The target is the PTS HPr component phosphorylation site from Eubacteriales, possibly a single domain of a larger protein.

Target sequence: MLKKTYLINLSNINDLQNFVNDLNNMVVSDVDAMVGRYTIDAKSVLGMMSICNKNITVGIHSCSSYDFQCFKNICEKYEVTE

Starting nanobody, numbered sequentially along the chain: QVQLQESGGGLVQAGGSLRLSCAASGSIFSTNNVGWYRQAPGKEREFVATISSGGSAVYADSVKGRFTISRDNAKNTVYLQMNSLKPEDTAVYYCAVIRLNYRAKTVEIYYWGQGTQVTVSS

Computed backbone of the complex, before any changes:
């Protein structure tokens, strides 16, 4: 079950790679990336390469407060705000 | 045996700066995430910052924008630069080696340092 979601935009391949690498290096819980009706493993560079430069929703599954803090900080780097 | 040694603590006036260092034996920092935690009197130890083996950093909301964590793998040392210090930053600061257990989906502290006191006067 998703605990919290962020709307982000990874505007280029470098941002995408950094986002995926940060998740893999700092977050143990599963993270979903959602575009339209598709759900992608946010920790998979190959899966995420198809969604560069789009507004996407990412969500973390049930997690510790430490995991959530890491996820939040990583997402805020790319967060789309109104 | 891995030992962590913090240094750089002390007394400083509000608005001032301190730089904490955490040195370890061996290459433990090049392959592990490293964090700083703090404990004020009568409170639980709380998260301050962490840096991944690749150099990406995460901060608690209370210190974001004022503190910077960095690493120098050649010196096997992690730093915490603390700027714009406030009296509420007063605490014992601990360095910790963090291991991510992806199989169990848990975050583990492998080693704690001994702590260094930071006191911020008004």
């Amino acid at each position: 079950m998703l605990k919290k979601t962020y709307l982000i935009n990874l505007s280029n391949i470098n941002d995408l790679q950094n986002f995926v690498n940060d998740l893999n290096n700092m977050v143990v819980s599963d993270v979903d990336a959602m575009v339209g009706r598709y759900t992608i493993d946010a920790k998979s560079v190959l899966g995420m390469m198809s969604i560069c430069n789009k507004n996407i929703t990412v969500g973390i599954h049930s997690c510790s407060s430490y995991d959530f803090q890491c996820f939040k900080n990583i997402c805020e780097k790319y967060e789309v705000t109104e | 045996q891995v030992q962590l040694q913090e240094s750089g603590g002390g007394l400083v006036q509000a608005g001032g700066s301190l730089r904490l260092s955490c040195a370890a034996s061996g290459s433990i920092f090049s392959t592990n995430n490293v964090g700083w935690y703090r404990q004020a009197p009568g409170k639980e130890r709380e998260f301050v910052a962490t840096i991944s083996s690749g150099g990406s950093a995460v901060y608690a909301d209370s210190v974001k924008g004022r503190f910077t964590i960095s690493r120098d793998n050649a010196k096997n040392t992690v730093y915490l630069q603390m700027n714009s210090l406030k009296p509420e930053d007063t605490a014992v600061y601990y360095c910790a080696v963090i291991r991510l257990n992806y199989r169990a989906k848990t975050v583990e502290i492998y080693y704690w340092g001994q702590g260094t006191q930071v006191t911020v006067s008004s």

All structures and binding effects described here were computed, and none was measured.

## Step 1: S52P and Y102L

The first step paired S52P in the nanobody's CDR2 with Y102L in CDR3. The starting design, which served as the reference, had no reliable pose, so neither old residue had assignable contacts. The pair ranked worse. Proline restricts the backbone and leucine gives up an aromatic ring, but with the pose still uncertain, neither could be blamed.

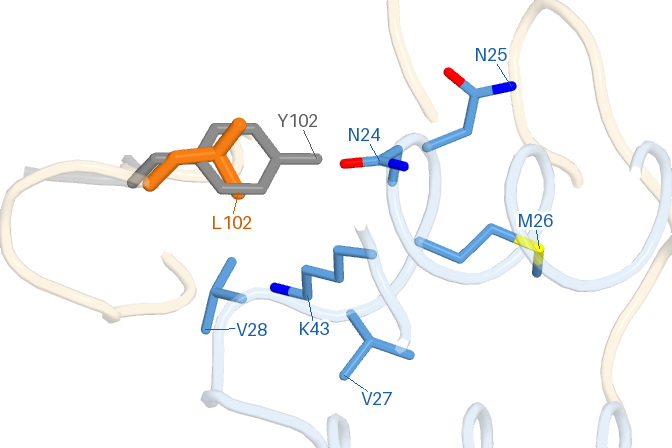
Y102L with target residues N24 to V28 and K43, showing the old side chain in gray, the new one in orange and the target's residues in blue. Each close-up shows one of several predicted models, with close polar atoms joined by dashes; a bond that most other predictions lack is treated as absent in the text.

## Step 2: T50S, S56P, V58R and L100M

T50S, S56P and V58R changed CDR2 while L100M changed CDR3, all at positions with no established partners. Together they were expected to hurt binding. No dependable pose emerged to separate the effects of a new proline, a new charge and the milder swaps.

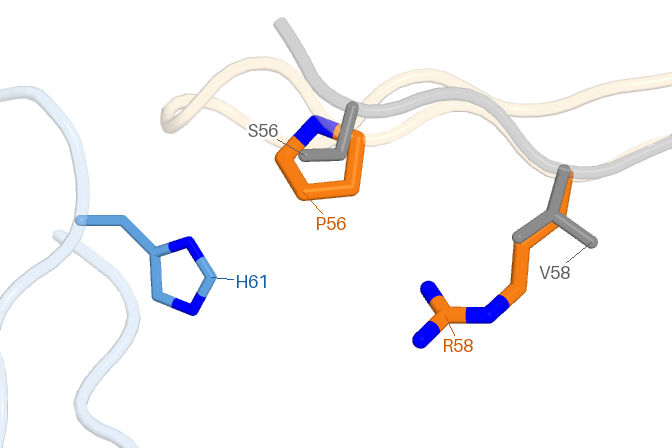
V58R and S56P with the target's H61, the old binder laid onto the new pose.

## Step 3: T50S and V107I

T50S removed a methyl group in CDR2, and V107I added one in CDR3. What the old residues touched was unknown. Conservative as it was, this variant ranked below the reference, and its unsettled pose offered no explanation.

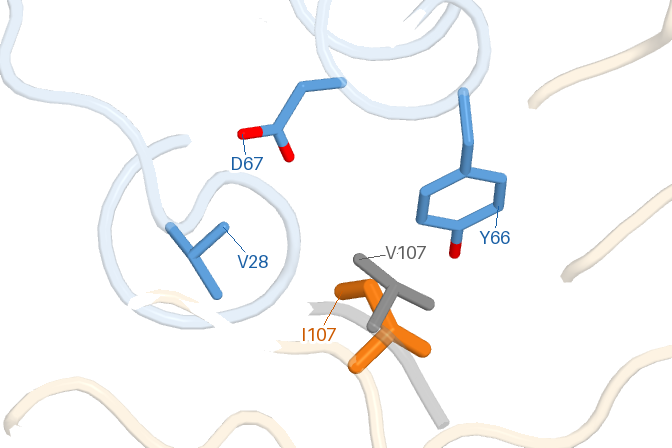
V107I with the target's V28, Y66 and D67.

## Step 4: Y59F and I98Q

Y59F took the hydroxyl off a CDR2 tyrosine, and I98Q made a hydrophobic CDR3 position polar. Neither had known contacts to lose. The ranking worsened, again without a trustworthy complex to show why.

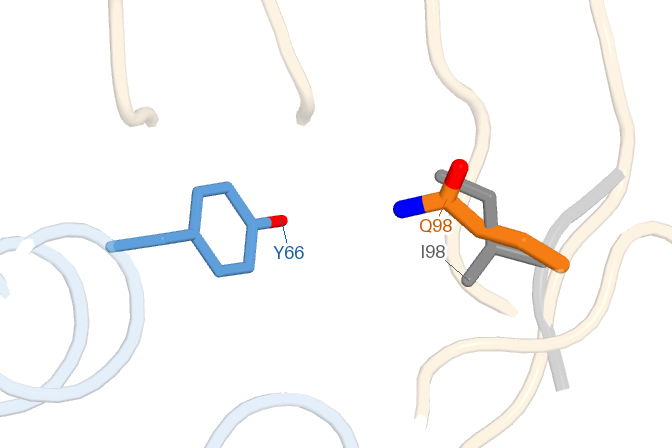
I98Q with the target's Y66, the old binder laid onto the new pose.

## Step 5: S52A

S52A removed the hydroxyl from a CDR2 serine whose surroundings were still unresolved. It was expected to make little difference, and the starting design remained the reference. The model did now place A52 against the target's M26, a reasonable neighbour for a small nonpolar side chain.

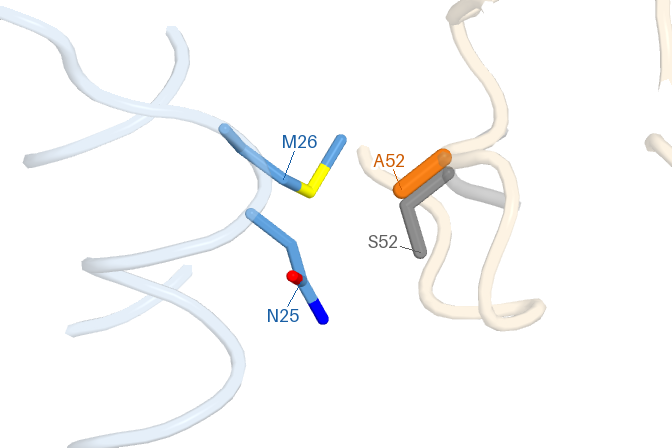
S52A with the target's N25 and M26.

## Step 6: I98D and Y102A

In CDR3, I98D introduced a negative charge and Y102A removed a ring, both at sites without defined contacts. The combination ranked worse. Either could have disturbed the loop, but the pose was too uncertain to tell.

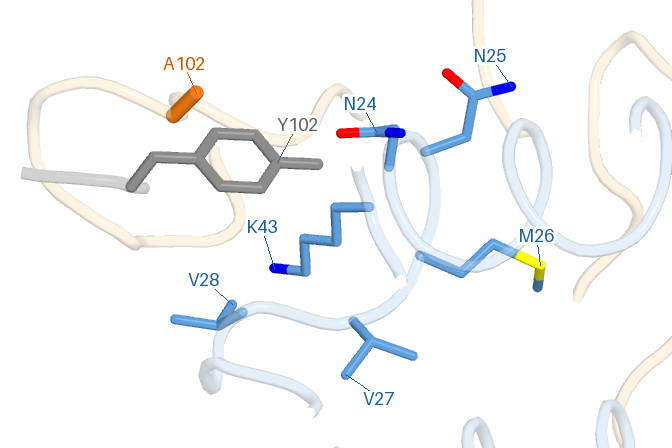
Y102A with target residues N24 to V28 and K43.

## Step 7: S56T

S56T added a methyl group to another CDR2 serine with no assigned partner. This mutation was expected to help, and the variant became the reference.

In a now credible pose, T56 hydrogen-bonded to the target's D22 and packed against both D22 and M26. Threonine probably suited the spot because it offers a hydroxyl to the carboxylate and a nonpolar surface to the methionine.

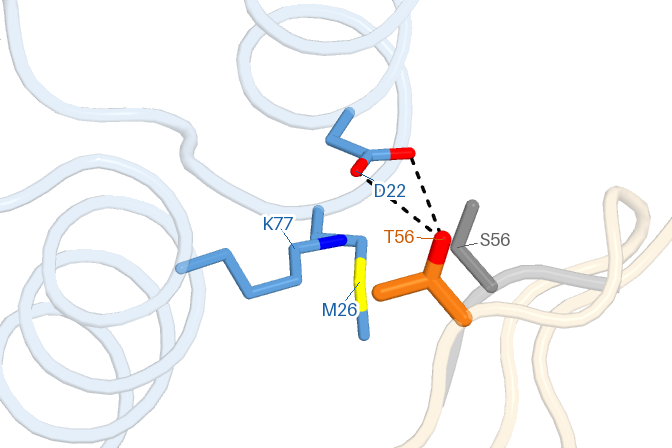
S56T with the target's D22, M26 and K77.

## Step 8: Y59F and K105D

Y59F in CDR2 came with K105D in CDR3. Y59 had only grazed the target's Q69 and N73, while K105 had formed a salt bridge with its D30. The pair ranked worse, and the pose became unreliable again.

The charge reversal was the likelier cause, since an aspartate would repel D30, although a contribution from Y59F could not be excluded.

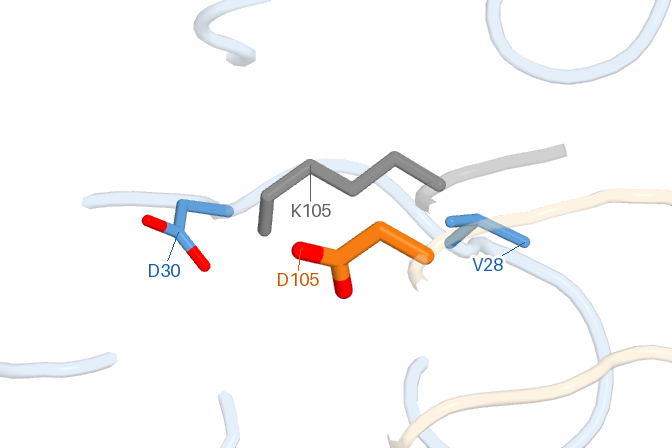
K105D with the target's V28 and D30.

## Step 9: G54N and Y59P

Both mutations lay in CDR2. G54N replaced a glycine with no consistent target contact, and Y59P replaced the tyrosine at the edge of the target's Q69 and N73. The design ranked better and took over as the reference.

N54 merely brushed the target's N25, and P59 stayed as peripheral as the tyrosine. The gains appeared in the nanobody framework: F47 packed against the target's Q69, the D61 backbone hydrogen-bonded to that same glutamine, and K64 hydrogen-bonded to the target's N73. Proline may have helped the framework settle against this helix, but the two mutations were not separated.

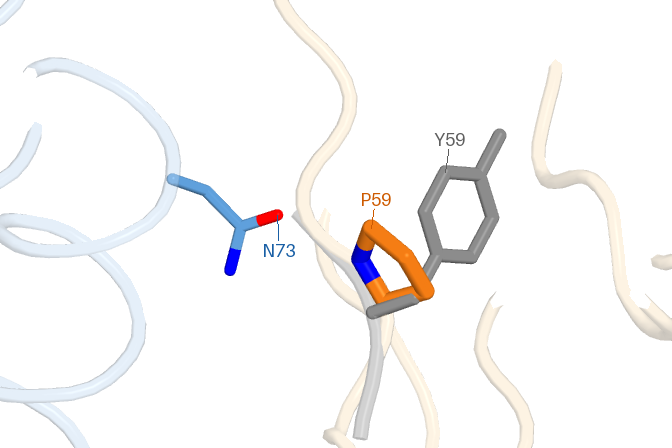
Y59P with the target's N73.

## Step 10: I28T and Y102H

I28T changed a CDR1 residue with no lasting target contact. Y102H changed the CDR3 tyrosine that had hydrogen-bonded to the backbone of the target's N24 and rested on its V28. The two were expected to help and were carried forward.

H102 preserved those interactions and added packing against N24, while T28 found no partner. A smaller ring that could still hydrogen-bond may have fitted more closely, though the credit belonged to the pair.

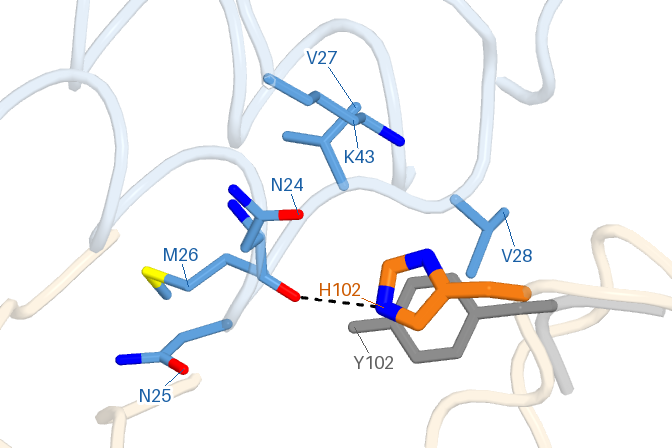
Y102H with target residues N24 to V28 and K43.

## Step 11: L100F

L100F enlarged the CDR3 leucine that sat against the target's M26 and V28. The result ranked far worse.

F100 packed on the target's N25 and M26 but no longer on V28. Its neighbours suffered too: H102 lost its hydrogen bond and packing with the target's N24, and V107 lost contact with the target's V28. The rigid ring seemed to fit poorly enough to displace other parts of the loop.

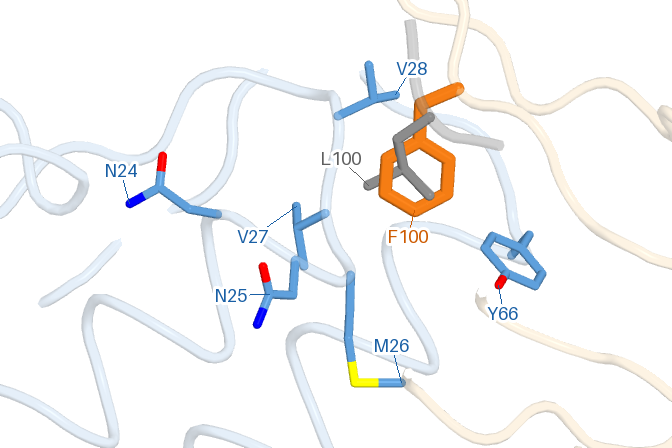
L100F with target residues N24 to V28 and Y66.

## Step 12: F29Y, T31I, S52A and Y110D

This step combined F29Y and T31I in CDR1, S52A in CDR2 and Y110D in CDR3. Of the old residues, only S52 had steadily touched the target, at M26. The set ranked better, and all four entered the reference.

A52 kept that packing, the other three made no steady contact, and the nanobody's N54 gained a hydrogen bond to the target's D22. A subtle repositioning of CDR2 was plausible. Still, S52A alone had been neutral in the starting design, and no single mutation could claim the gain.

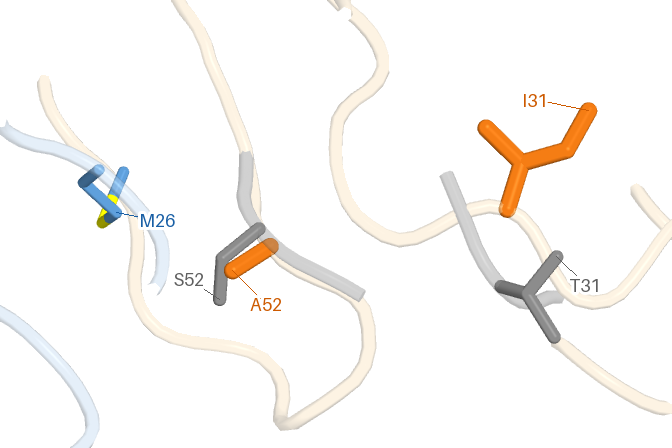
S52A and T31I with the target's M26.

## Step 13: N32D and T106G

N32D added a charge at a CDR1 position without a steady partner, and T106G removed a CDR3 side chain that skimmed the target's V28. The change was expected to hurt.

D32 and G106 remained just as marginal, and L100 even gained packing on the target's N25. The contacts did not explain the loss, though glycine may have loosened the loop.

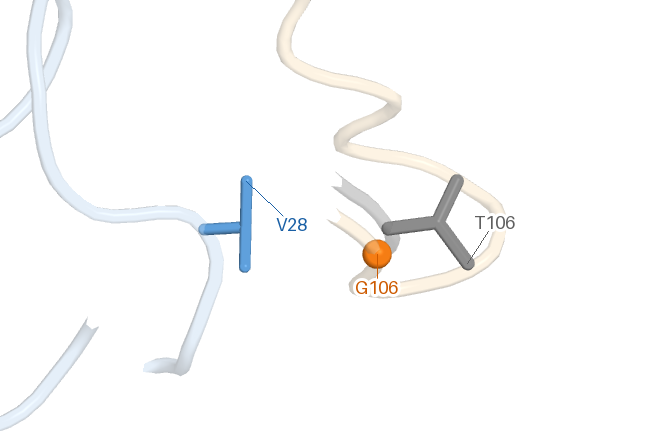
T106G with the target's V28.

## Step 14: T56S and P59Y

T56S and P59Y restored two starting residues in CDR2. T56 had hydrogen-bonded to the target's D22 and packed on D22 and M26, while P59 had lightly touched its Q69 and N73. The double reversion ranked far below the reference.

S56 kept the hydrogen bond but lost the packing. Y59 made a backbone hydrogen bond to N73, yet the nanobody's N54, D61 and K64 lost their hydrogen bonds to the target's D22, Q69 and N73, respectively. This supported the idea that the threonine methyl and the proline helped seat the region, without revealing their separate shares.

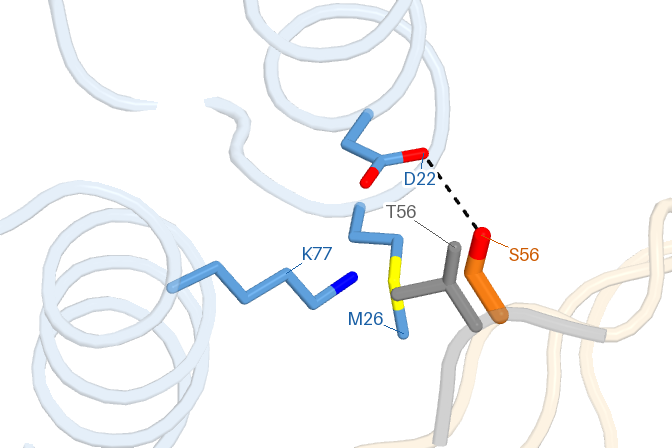
T56S with the target's D22, M26 and K77.

## Step 15: L100I and K105V

Within CDR3, L100I reshaped the leucine lying across the target's M26, V27 and V28, and K105V replaced the lysine paired with its D30. These mutations were expected to hurt binding.

I100 no longer reached V27, and V105 traded the salt bridge for packing on V28. The nanobody's V107 also left the target's V28, and T50 lost its hydrogen bond to the target's Y66. The new hydrophobic contact apparently could not offset the missing charge pair and altered fit.

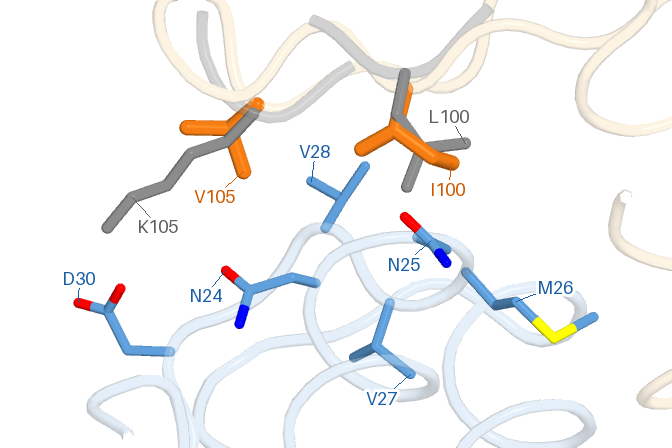
L100I and K105V with target residues N24 to V28 and D30.

## Step 16: T50Y

T50Y put a large ring in place of the CDR2 threonine that hydrogen-bonded to the target's Y66 and packed against it. The ranking fell steeply, and no reliable pose survived. Tyrosine also carries a hydroxyl, but holds it much farther from the backbone, and there was probably no room for the ring.

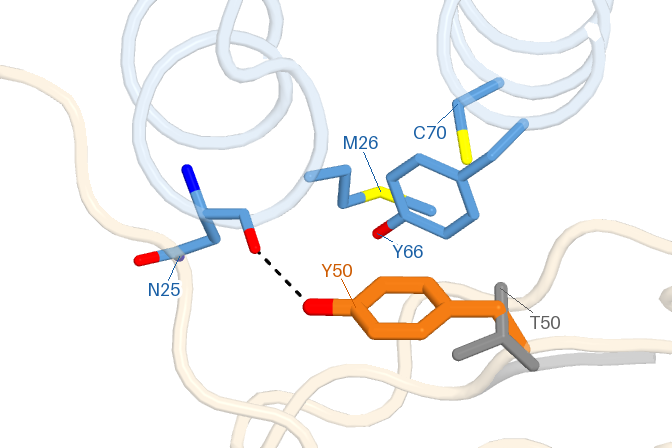
T50Y with the target's N25, M26, Y66 and C70.

## Step 17: N54D

N54D exchanged an amide for a carboxylate at the CDR2 position that hydrogen-bonded to the target's D22. It ranked worse than the reference.

D54 now placed a negative charge close to D22, and T56 lost its packing on that residue. L100 also shifted its contact from the target's V27 to N25. With side-chain size nearly unchanged, repulsion and the loss of a hydrogen-bond donor were the likely reasons.

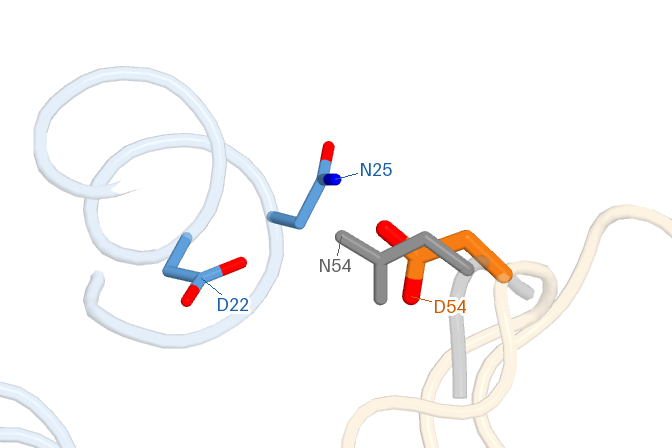
N54D with the target's D22 and N25.

## Step 18: V34M

V34M lengthened a CDR1 side chain that had no steady contact with the target. It was expected to help and was kept.

M34 made no such contact either, although the framework's D61 gained packing on the target's Q69. This position usually points into the nanobody core, so the benefit may have come indirectly from internal packing.

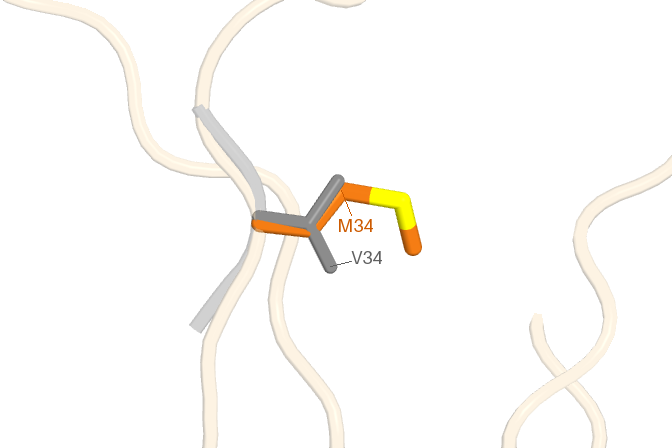
V34M, with no target residue close enough to be drawn.

## What the predictions favor

The best design came from step 18 and ranked far better than the start, with a confidently modelled interface. It carried I28T, F29Y, T31I, V34M, S52A, G54N, S56T, Y59P, Y102H and Y110D.

Final sequence: QVQLQESGGGLVQAGGSLRLSCAASGSTYSINNMGWYRQAPGKEREFVATIASNGTAVPADSVKGRFTISRDNAKNTVYLQMNSLKPEDTAVYYCAVIRLNHRAKTVEIDYWGQGTQVTVSS

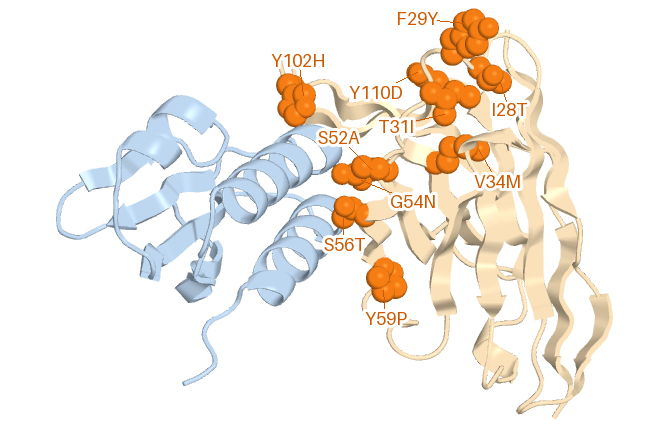
The final complex, with the target in pale blue, the binder in pale orange and side chains that differ from the start as orange spheres.

The predictions favor compact nonpolar groups around the target's M26, V27 and V28. The binder's L100 spans this stretch, with A52, T56 and V58 against M26 and V107 against V28. Polar partners border the patch: N54 and T56 hydrogen-bond to the target's D22, N33 and H102 to the backbone of its N25 and N24, respectively, and the positive K105 pairs with its D30.

Along the target's helix from Y66 to E76, the models favor a small hydroxyl-bearing T50 beside Y66, supported by packing from F47, V58 and V107. The framework matters here as well, with the binder's D61 meeting the target's Q69 and K72, and its K64 meeting N73 and E76. Proline at binder position 59 accompanied this arrangement while making little contact itself.

The clearest things to avoid are aromatic bulk at binder positions 50 and 100 and a negative charge at 54. Giving up the lysine at 105, or the T56 and P59 pair, was also predicted to weaken binding, although that evidence came from combined mutations.